Biochemist: The binder covers a mostly helical surface, with an adjoining strand and loops, on a putative pre-16S rRNA nuclease from an unclassified Zixibacteria organism.

The target reads: MAEKVYLGIDYGERRIGLAKSDPTGLIASAYKTIAVKSLNAALREIAEDIAKWQVAGVVVGYPVAEDGGNFGERCLMVDDFIQRLRKYYQGPVYKIDERFSSAEAEQTLHLFHKKIRQDKGRVDRIAAAIILQRFLDERKDK

The starting minibinder, 63 residues long, reads: DFIEEIEEILSSVDFRSSNYMIILLVLRDVVEMYLEENPDDPEARRLLERLREYMREYRERNR

Computed backbone of the complex, before any changes:
């Protein structure tokens, strides 16, 4: 079967975490963190990665209804990000509930040395990998 | 010891738990970071190979 690469995104105003799926489409890996100097520059970098890996779908973390009814500023920011990404990417975009992904990453990272816990870029790309992994797990036949 | 901390976490994780793969993803990333600073540590390389093996087993079970 043709392999499909998915790109996972943990969107933030200061940093964007990226993850990629492996060739089998079963396992996500943290890929890189983009420091946001301007949103347009970050979008161009993401567009370059989409083209480079021939990404079949983009998976974005999204704070779903369980934010205590706060679909708020964070949802609007993510929706705006997705809308702007559409200038460069016409393929599927999937929204994945991120309620647990950051907590699980933080919980596991709290077991490690302060230097590791304080690496914000690492936390961001691990969160993106968790977001992507949930998408991949949900797609698998049971 | 850093490697021992990772070994302890790995030995306690239940492969049947709902967060198994998430824990493996984090552990792999952390060990890879360690190896960037300590590239000749044979215990860390062995640990990374074990993590990769567990991930291959996960793929096999979930194919």
């Amino acid at each position: 079967m043709a392999e499909k690469v998915y790109l996972g995104i943990d969107y933030g105003e200061r940093r964007i975490g990226l993850a990629k799926s492996d060739p089998t489409g079963l396992i996500a890996s943290a890929y890189k963190t983009i420091a946001v100097k301007s949103l347009n520059a970050a979008l161009r970098e993401i567009a370059e990665d989409i083209a480079k890996w021939q990404v079949a779908g983009v998976v974005v973390g999204y704070p779903v209804a369980e934010d205590g009814g706060n679909f708020g500023e964070r949802c609007l920011m993510v929706d705006d990000f997705i809308q702007r990404l559409r200038k460069y990417y016409q393929g599927p975009v999937y929204k994945i509930d991120e309620r647990f992904s950051s907590a699980e990453a933080e919980q596991t990272l709290h077991l490690f040395h302060k230097k590791i816990r304080q690496d914000k870029g690492r936390v961001d790309r691990i969160a993106a990998a968790i977001i992507l992994q949930r998408f991949l797990d949900e797609r698998k036949d049971k | 010891d850093f490697i021992e901390e990772i070994e302890e976490i790995l030995s306690s994780v239940d492969f049947r738990s709902s967060n198994y793969m998430i824990i493996l993803l984090v552990l792999r990333d952390v060990v890879e970071m360690y190896l960037e600073e300590n590239p000749d540590d044979p215990e860390a390389r062995r640990l990374l190979e074990r993590l990769r093996e567990y991930m291959r087993e996960y793929r096999e079970r979930n194919r």

Structural biologist: Its second helix lies along that surface, flanked by the first and third. All structures and binding outcomes here are computed, and none has been measured.

Biochemist: Is M33F, in the binder's second helix, an upgrade or a downgrade?

Structural biologist: A predicted upgrade. Methionine lies against target I116 and R122, and phenylalanine against K115 and R122. The flat ring probably suits the long hydrocarbon stems of those basic residues. This mutant becomes the current lead.

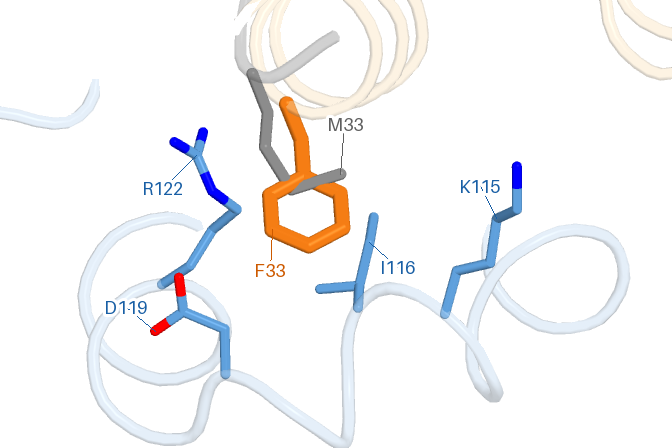
M33F near target K115, I116, D119 and R122, with the old side chain gray, the new one orange and target residues blue. These views use one predicted model apiece and draw its polar contacts as dashes; the text follows the consensus of the predictions, so the two can differ.

Biochemist: Rate E36K, in the same helix: helps, hurts or neutral?

Structural biologist: It hurts, by prediction. Glutamate forms a salt bridge with target R122, while lysine finds no lasting partner and the binder repositions. A positive charge plausibly sits poorly near that arginine. We keep E36.

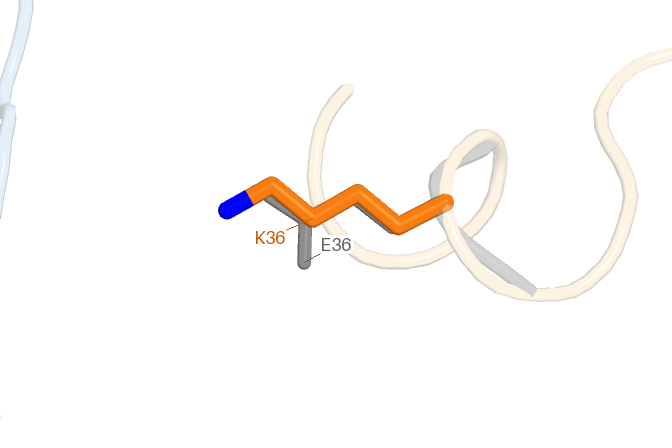
E36K, with the old binder overlaid on the new pose and no target residue near enough to draw.

Biochemist: Does I9K/M21Q improve, impair or maintain binding?

Structural biologist: It likely impairs it. In helix one, I9 touches target L111 and F112; lysine keeps F112, reaches T108 and pairs with E104. In helix two, glutamine retains methionine's contact with target Q133 but loses I27. The new salt bridge isn't enough, and this mutant alone can't separate the mutations.

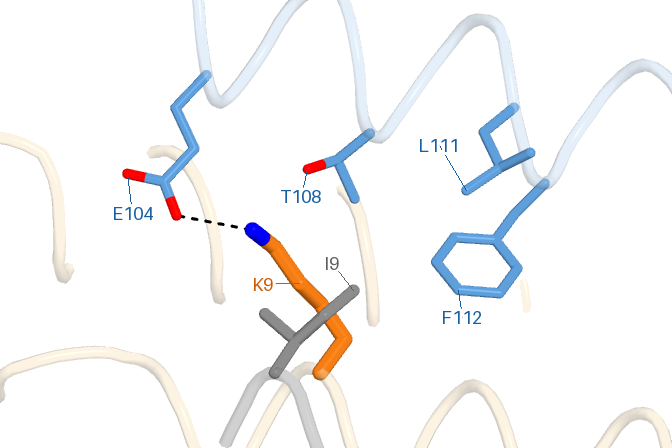
I9K beside target E104, T108, L111 and F112.

Biochemist: Does the L25I mutant hold the target more tightly?

Structural biologist: In the model, yes. This helix-two position keeps target A129 and Q133 and adds A28. Branching nearer the backbone may fit better between the target's strand and helix. L25I joins M33F in the current lead.

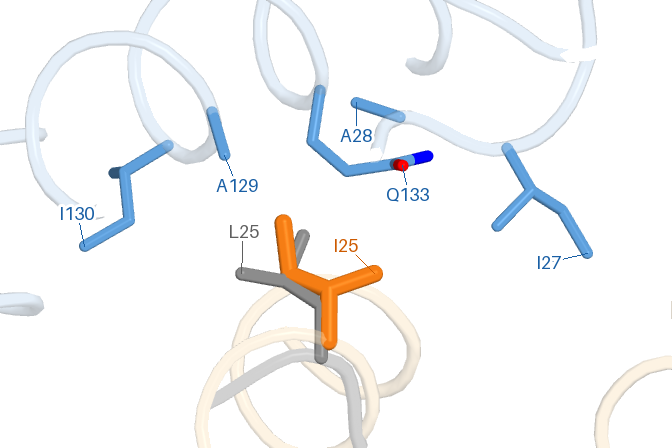
L25I among target A28, A129 and Q133.

Biochemist: Is I25T/R59Y expected to keep, gain or lose binding?

Structural biologist: To lose a great deal. Threonine trades isoleucine's packing for a hydrogen bond to target Q133. In helix three, tyrosine stays against target L26 and I27 but lacks arginine's salt bridge to D22. Binder D29 also loses its bridge to R122. Either mutation could be responsible, and neither is kept.

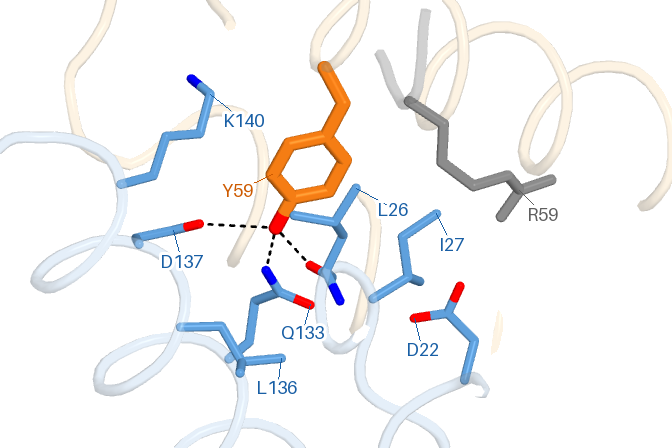
R59Y near target D22, L26 and I27.

Biochemist: Would E5M/I25V lose grip on the target?

Structural biologist: No, its predicted grip tightens. In helix one, glutamate only grazes target L111, whereas methionine rests on F112, a natural hydrophobic partner. Valine keeps target A28 and Q133 while giving up A129, and binder N19 gains a hydrogen bond to S102. I can't divide the credit, but both mutations enter the current lead.

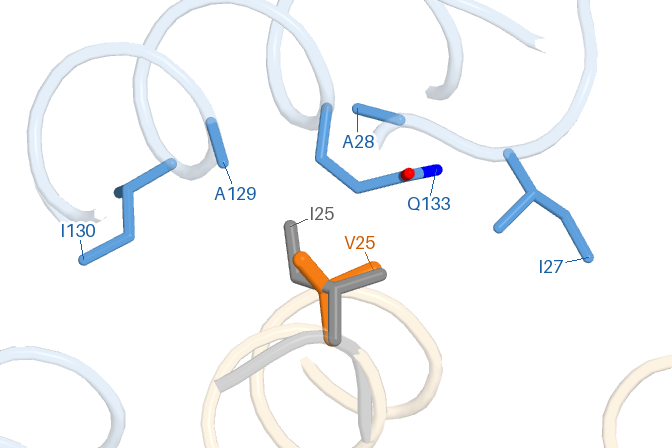
I25V among target A28, A129 and Q133.

Biochemist: Is E37M, in helix two, an upgrade or a downgrade?

Structural biologist: Neither; it's predicted to be a sideways move. The salt bridge to target K115 disappears and methionine makes no lasting contact, so that pair seems to contribute little. The current lead stands.

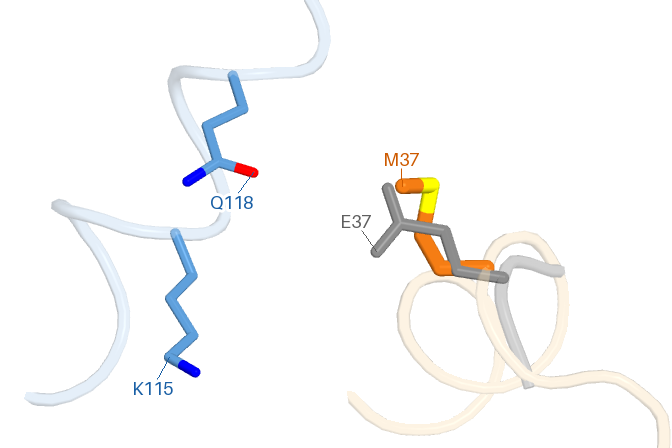
E37M near target K115 and Q118.

Biochemist: How do you rate R28F, midway along that helix?

Structural biologist: The prediction is that it hurts badly. Arginine hydrogen-bonds to target S29 and the backbone of A28. Phenylalanine touches S29 but can form neither bond, and the binder shifts, pulling its F2 off target F112 and K115. We keep arginine.

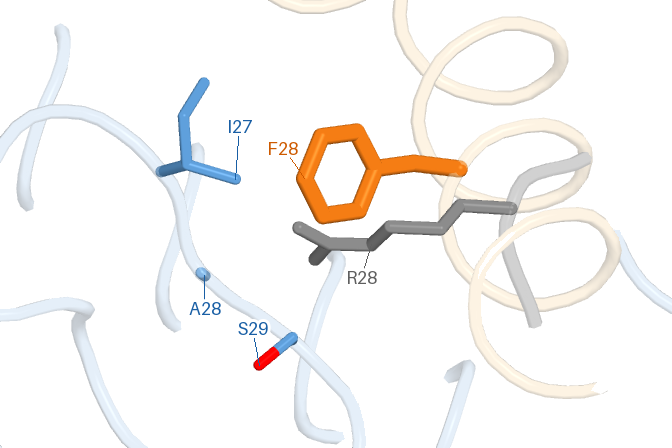
R28F beside target I27, A28 and S29.

Biochemist: What's your estimate for its neighbor, D29N?

Structural biologist: It likely impairs binding. Contact with target I126 survives, but the salt bridge to R122 becomes a neutral hydrogen bond. The shapes are so similar that charge probably matters. Aspartate stays.

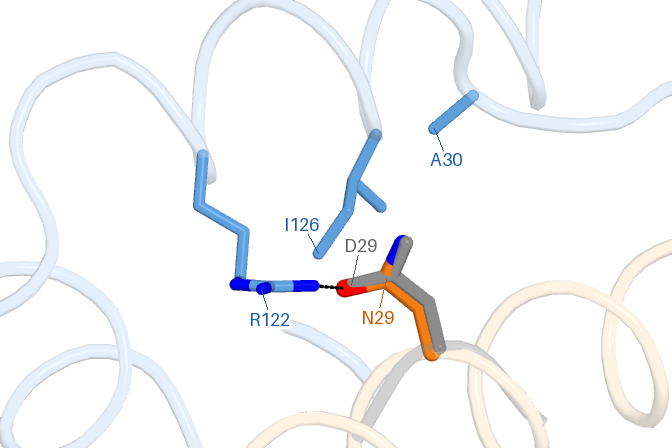
D29N near target A30, R122 and I126.

Biochemist: Does R28Q hold on more tightly?

Structural biologist: Seemingly not; its modelled grip loosens sharply. Glutamine can donate hydrogen bonds, yet it replaces neither of those to target A28 and S29. Polarity alone appears insufficient without arginine's reach and charged tip, so the current lead is unchanged.

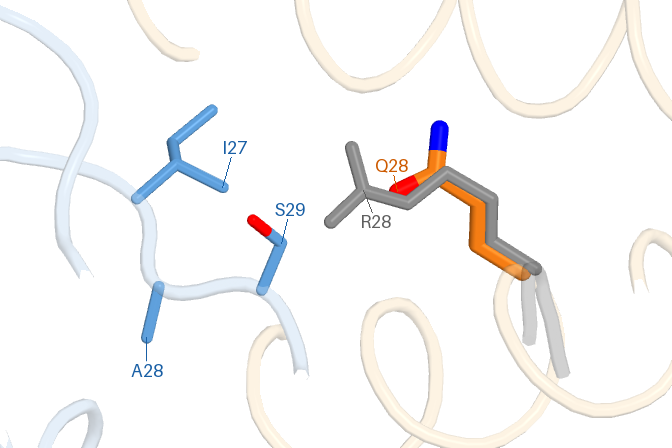
R28Q beside target I27, A28 and S29.

Biochemist: Should M21Q by itself keep, gain or lose binding?

Structural biologist: It's expected to lose binding. Again target Q133 remains in contact and I27 does not, which suggests that methionine's hydrophobic reach is useful. This may explain some of the I9K/M21Q result. We retain M21.

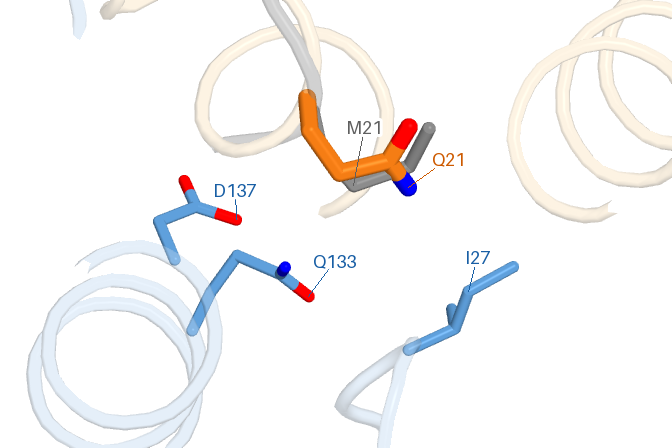
M21Q near target I27, Q133 and D137.

Biochemist: Would I22V, next door, loosen the grip?

Structural biologist: No, the computed grip stays about the same. The shorter valine loses target R134 but keeps A105, I130 and Q133, apparently enough for this hydrophobic site. With no gain, I22 remains.

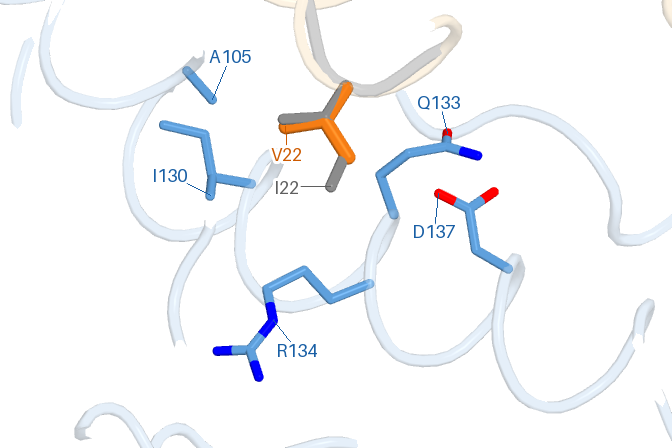
I22V among target A105, I130, Q133 and R134.

Biochemist: Upgrade or downgrade for M21Y?

Structural biologist: A large predicted downgrade, and we drop it. Methionine fits against target I27 and Q133, but with tyrosine the binder can't be placed reliably. A rigid ring may be too bulky, though there are no dependable contacts to show that.

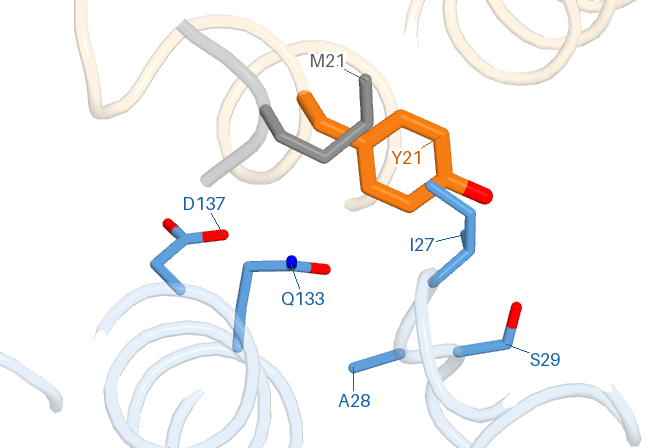
M21Y with target I27, A28, S29, Q133 and D137.

Biochemist: Does I9V help, hurt or do neither?

Structural biologist: It looks neutral in the prediction. Valine leaves target F112 and only brushes T108 and L111. Binder F2, M5 and I6 also cover F112 in the current lead, perhaps making this contact dispensable. I9 stays.

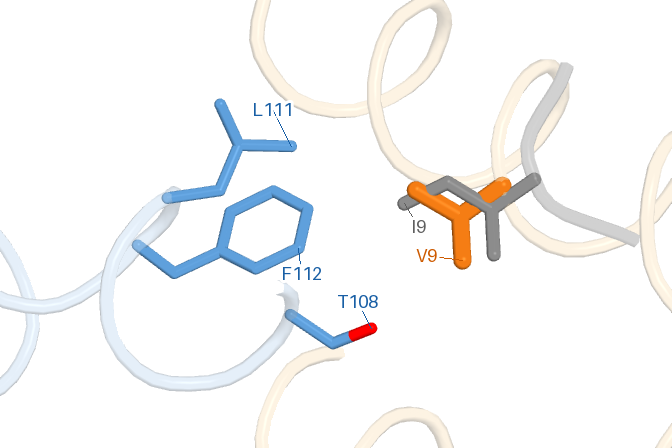
I9V near target T108, L111 and F112.

Biochemist: Does R28L improve, impair or maintain binding?

Structural biologist: It likely impairs it severely. Leucine just skims target I27, the bonds to A28 and S29 vanish, and the binder settles differently. Aromatic, polar and aliphatic replacements all fare poorly, suggesting that arginine's hydrogen bonds anchor the helix. We keep it.

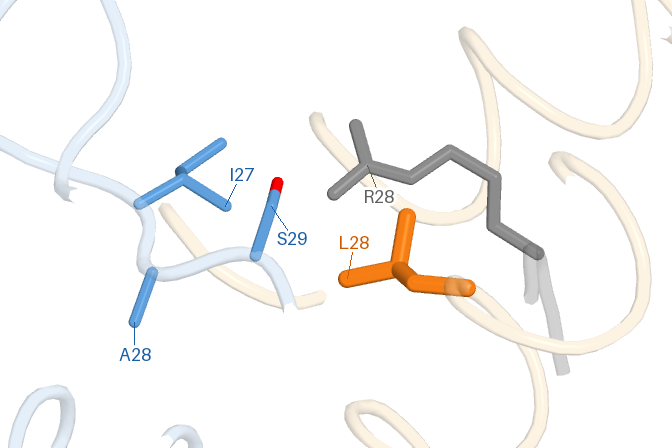
R28L beside target I27, A28 and S29.

Biochemist: Is the hold any tighter with L27W, in helix two?

Structural biologist: Seemingly not; the predicted hold weakens. Tryptophan keeps leucine's contact with target T108 and adds L111, but binder F2, M5 and I6 all lose F112. The large ring may push helix one away, so leucine stays.

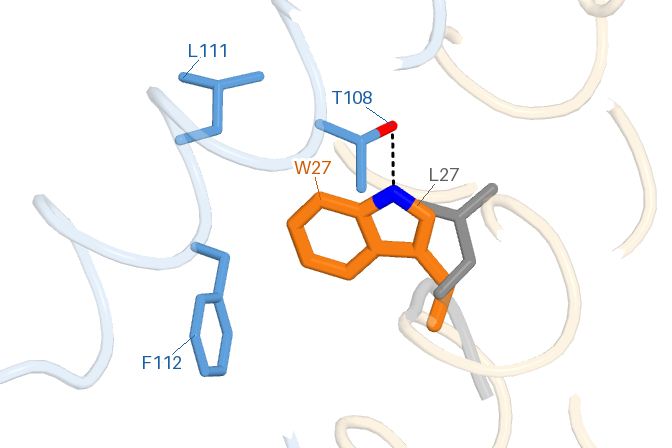
L27W near target T108, L111 and F112.

Biochemist: What do you expect of M21A/V25I: binding kept, gained or lost?

Structural biologist: A large predicted loss, so neither is adopted. Alanine keeps target Q133 but misses I27, isoleucine exchanges A28 for A129, and helix one's contacts with F112 fall away. Isoleucine served in an earlier lead, so I suspect M21A, although this mutant doesn't isolate it.

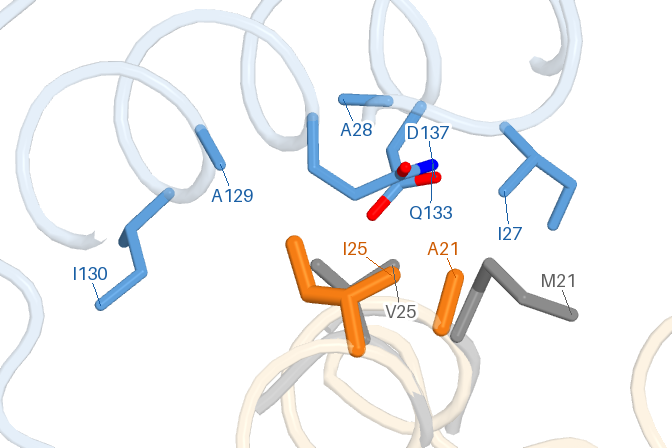
M21A/V25I near target I27, A28, A129 and Q133.

Biochemist: Would N19D/D29N lose grip?

Structural biologist: Yes, it's predicted to loosen. Early in helix two, D19 preserves the hydrogen bond to target S102 and adds contact with A105. N29 still touches I126 but lets go of R122. D29N is unfavorable alone, so N19D's own effect is unclear. Neither is kept.

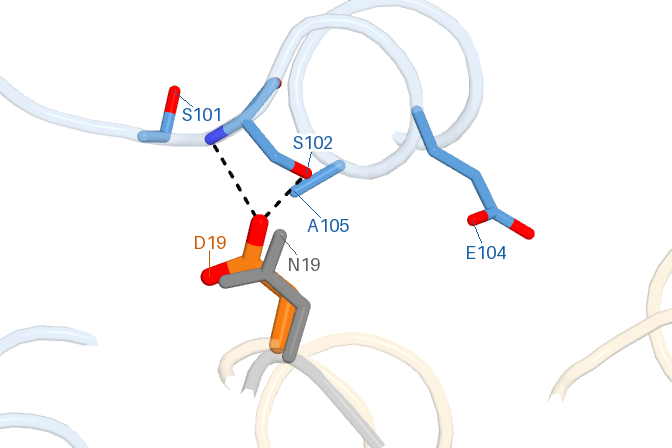
N19D near target S101, S102, E104 and A105.

Biochemist: Which design comes out best overall?

Structural biologist: The current lead, E5M/L25V/M33F relative to the start. Its predicted binding is far better, and its interface is modelled with confidence.

It reads: DFIEMIEEILSSVDFRSSNYMIILVVLRDVVEFYLEENPDDPEARRLLERLREYMREYRERNR

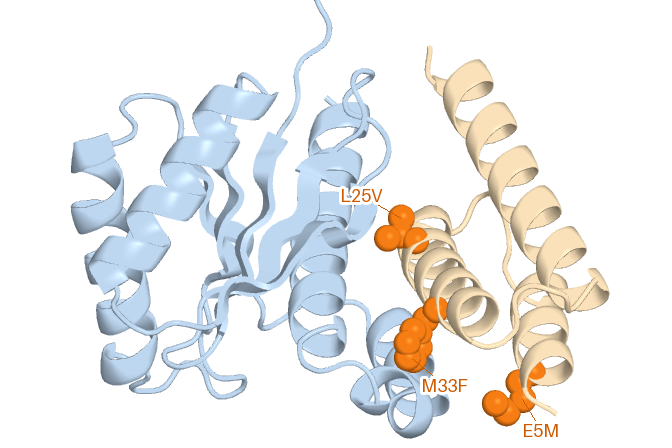
The final complex, with the target pale blue, the binder pale orange and side chains that differ from the start as orange spheres.

Biochemist: So what does this target want from a binder?

Structural biologist: The predictions favor arginine at binder position 28, bonded to target A28 and S29, and acidic residues at 29 and 36 facing R122. They favor flexible, hydrophobic methionine at 21 against I27, compact branched hydrophobics at 22 and 25, and phenylalanine at 33 against K115 and R122. The best design also covers target F112 with hydrophobic residues from helix one and pairs R59 with target D22, though neither feature is tested in full isolation.

Binder positions 9 and 37 look more forgiving. The predictions argue against replacing R28, neutralizing D29, putting a positive charge at 36, making 21 polar or aromatic, or crowding 27 with a large ring.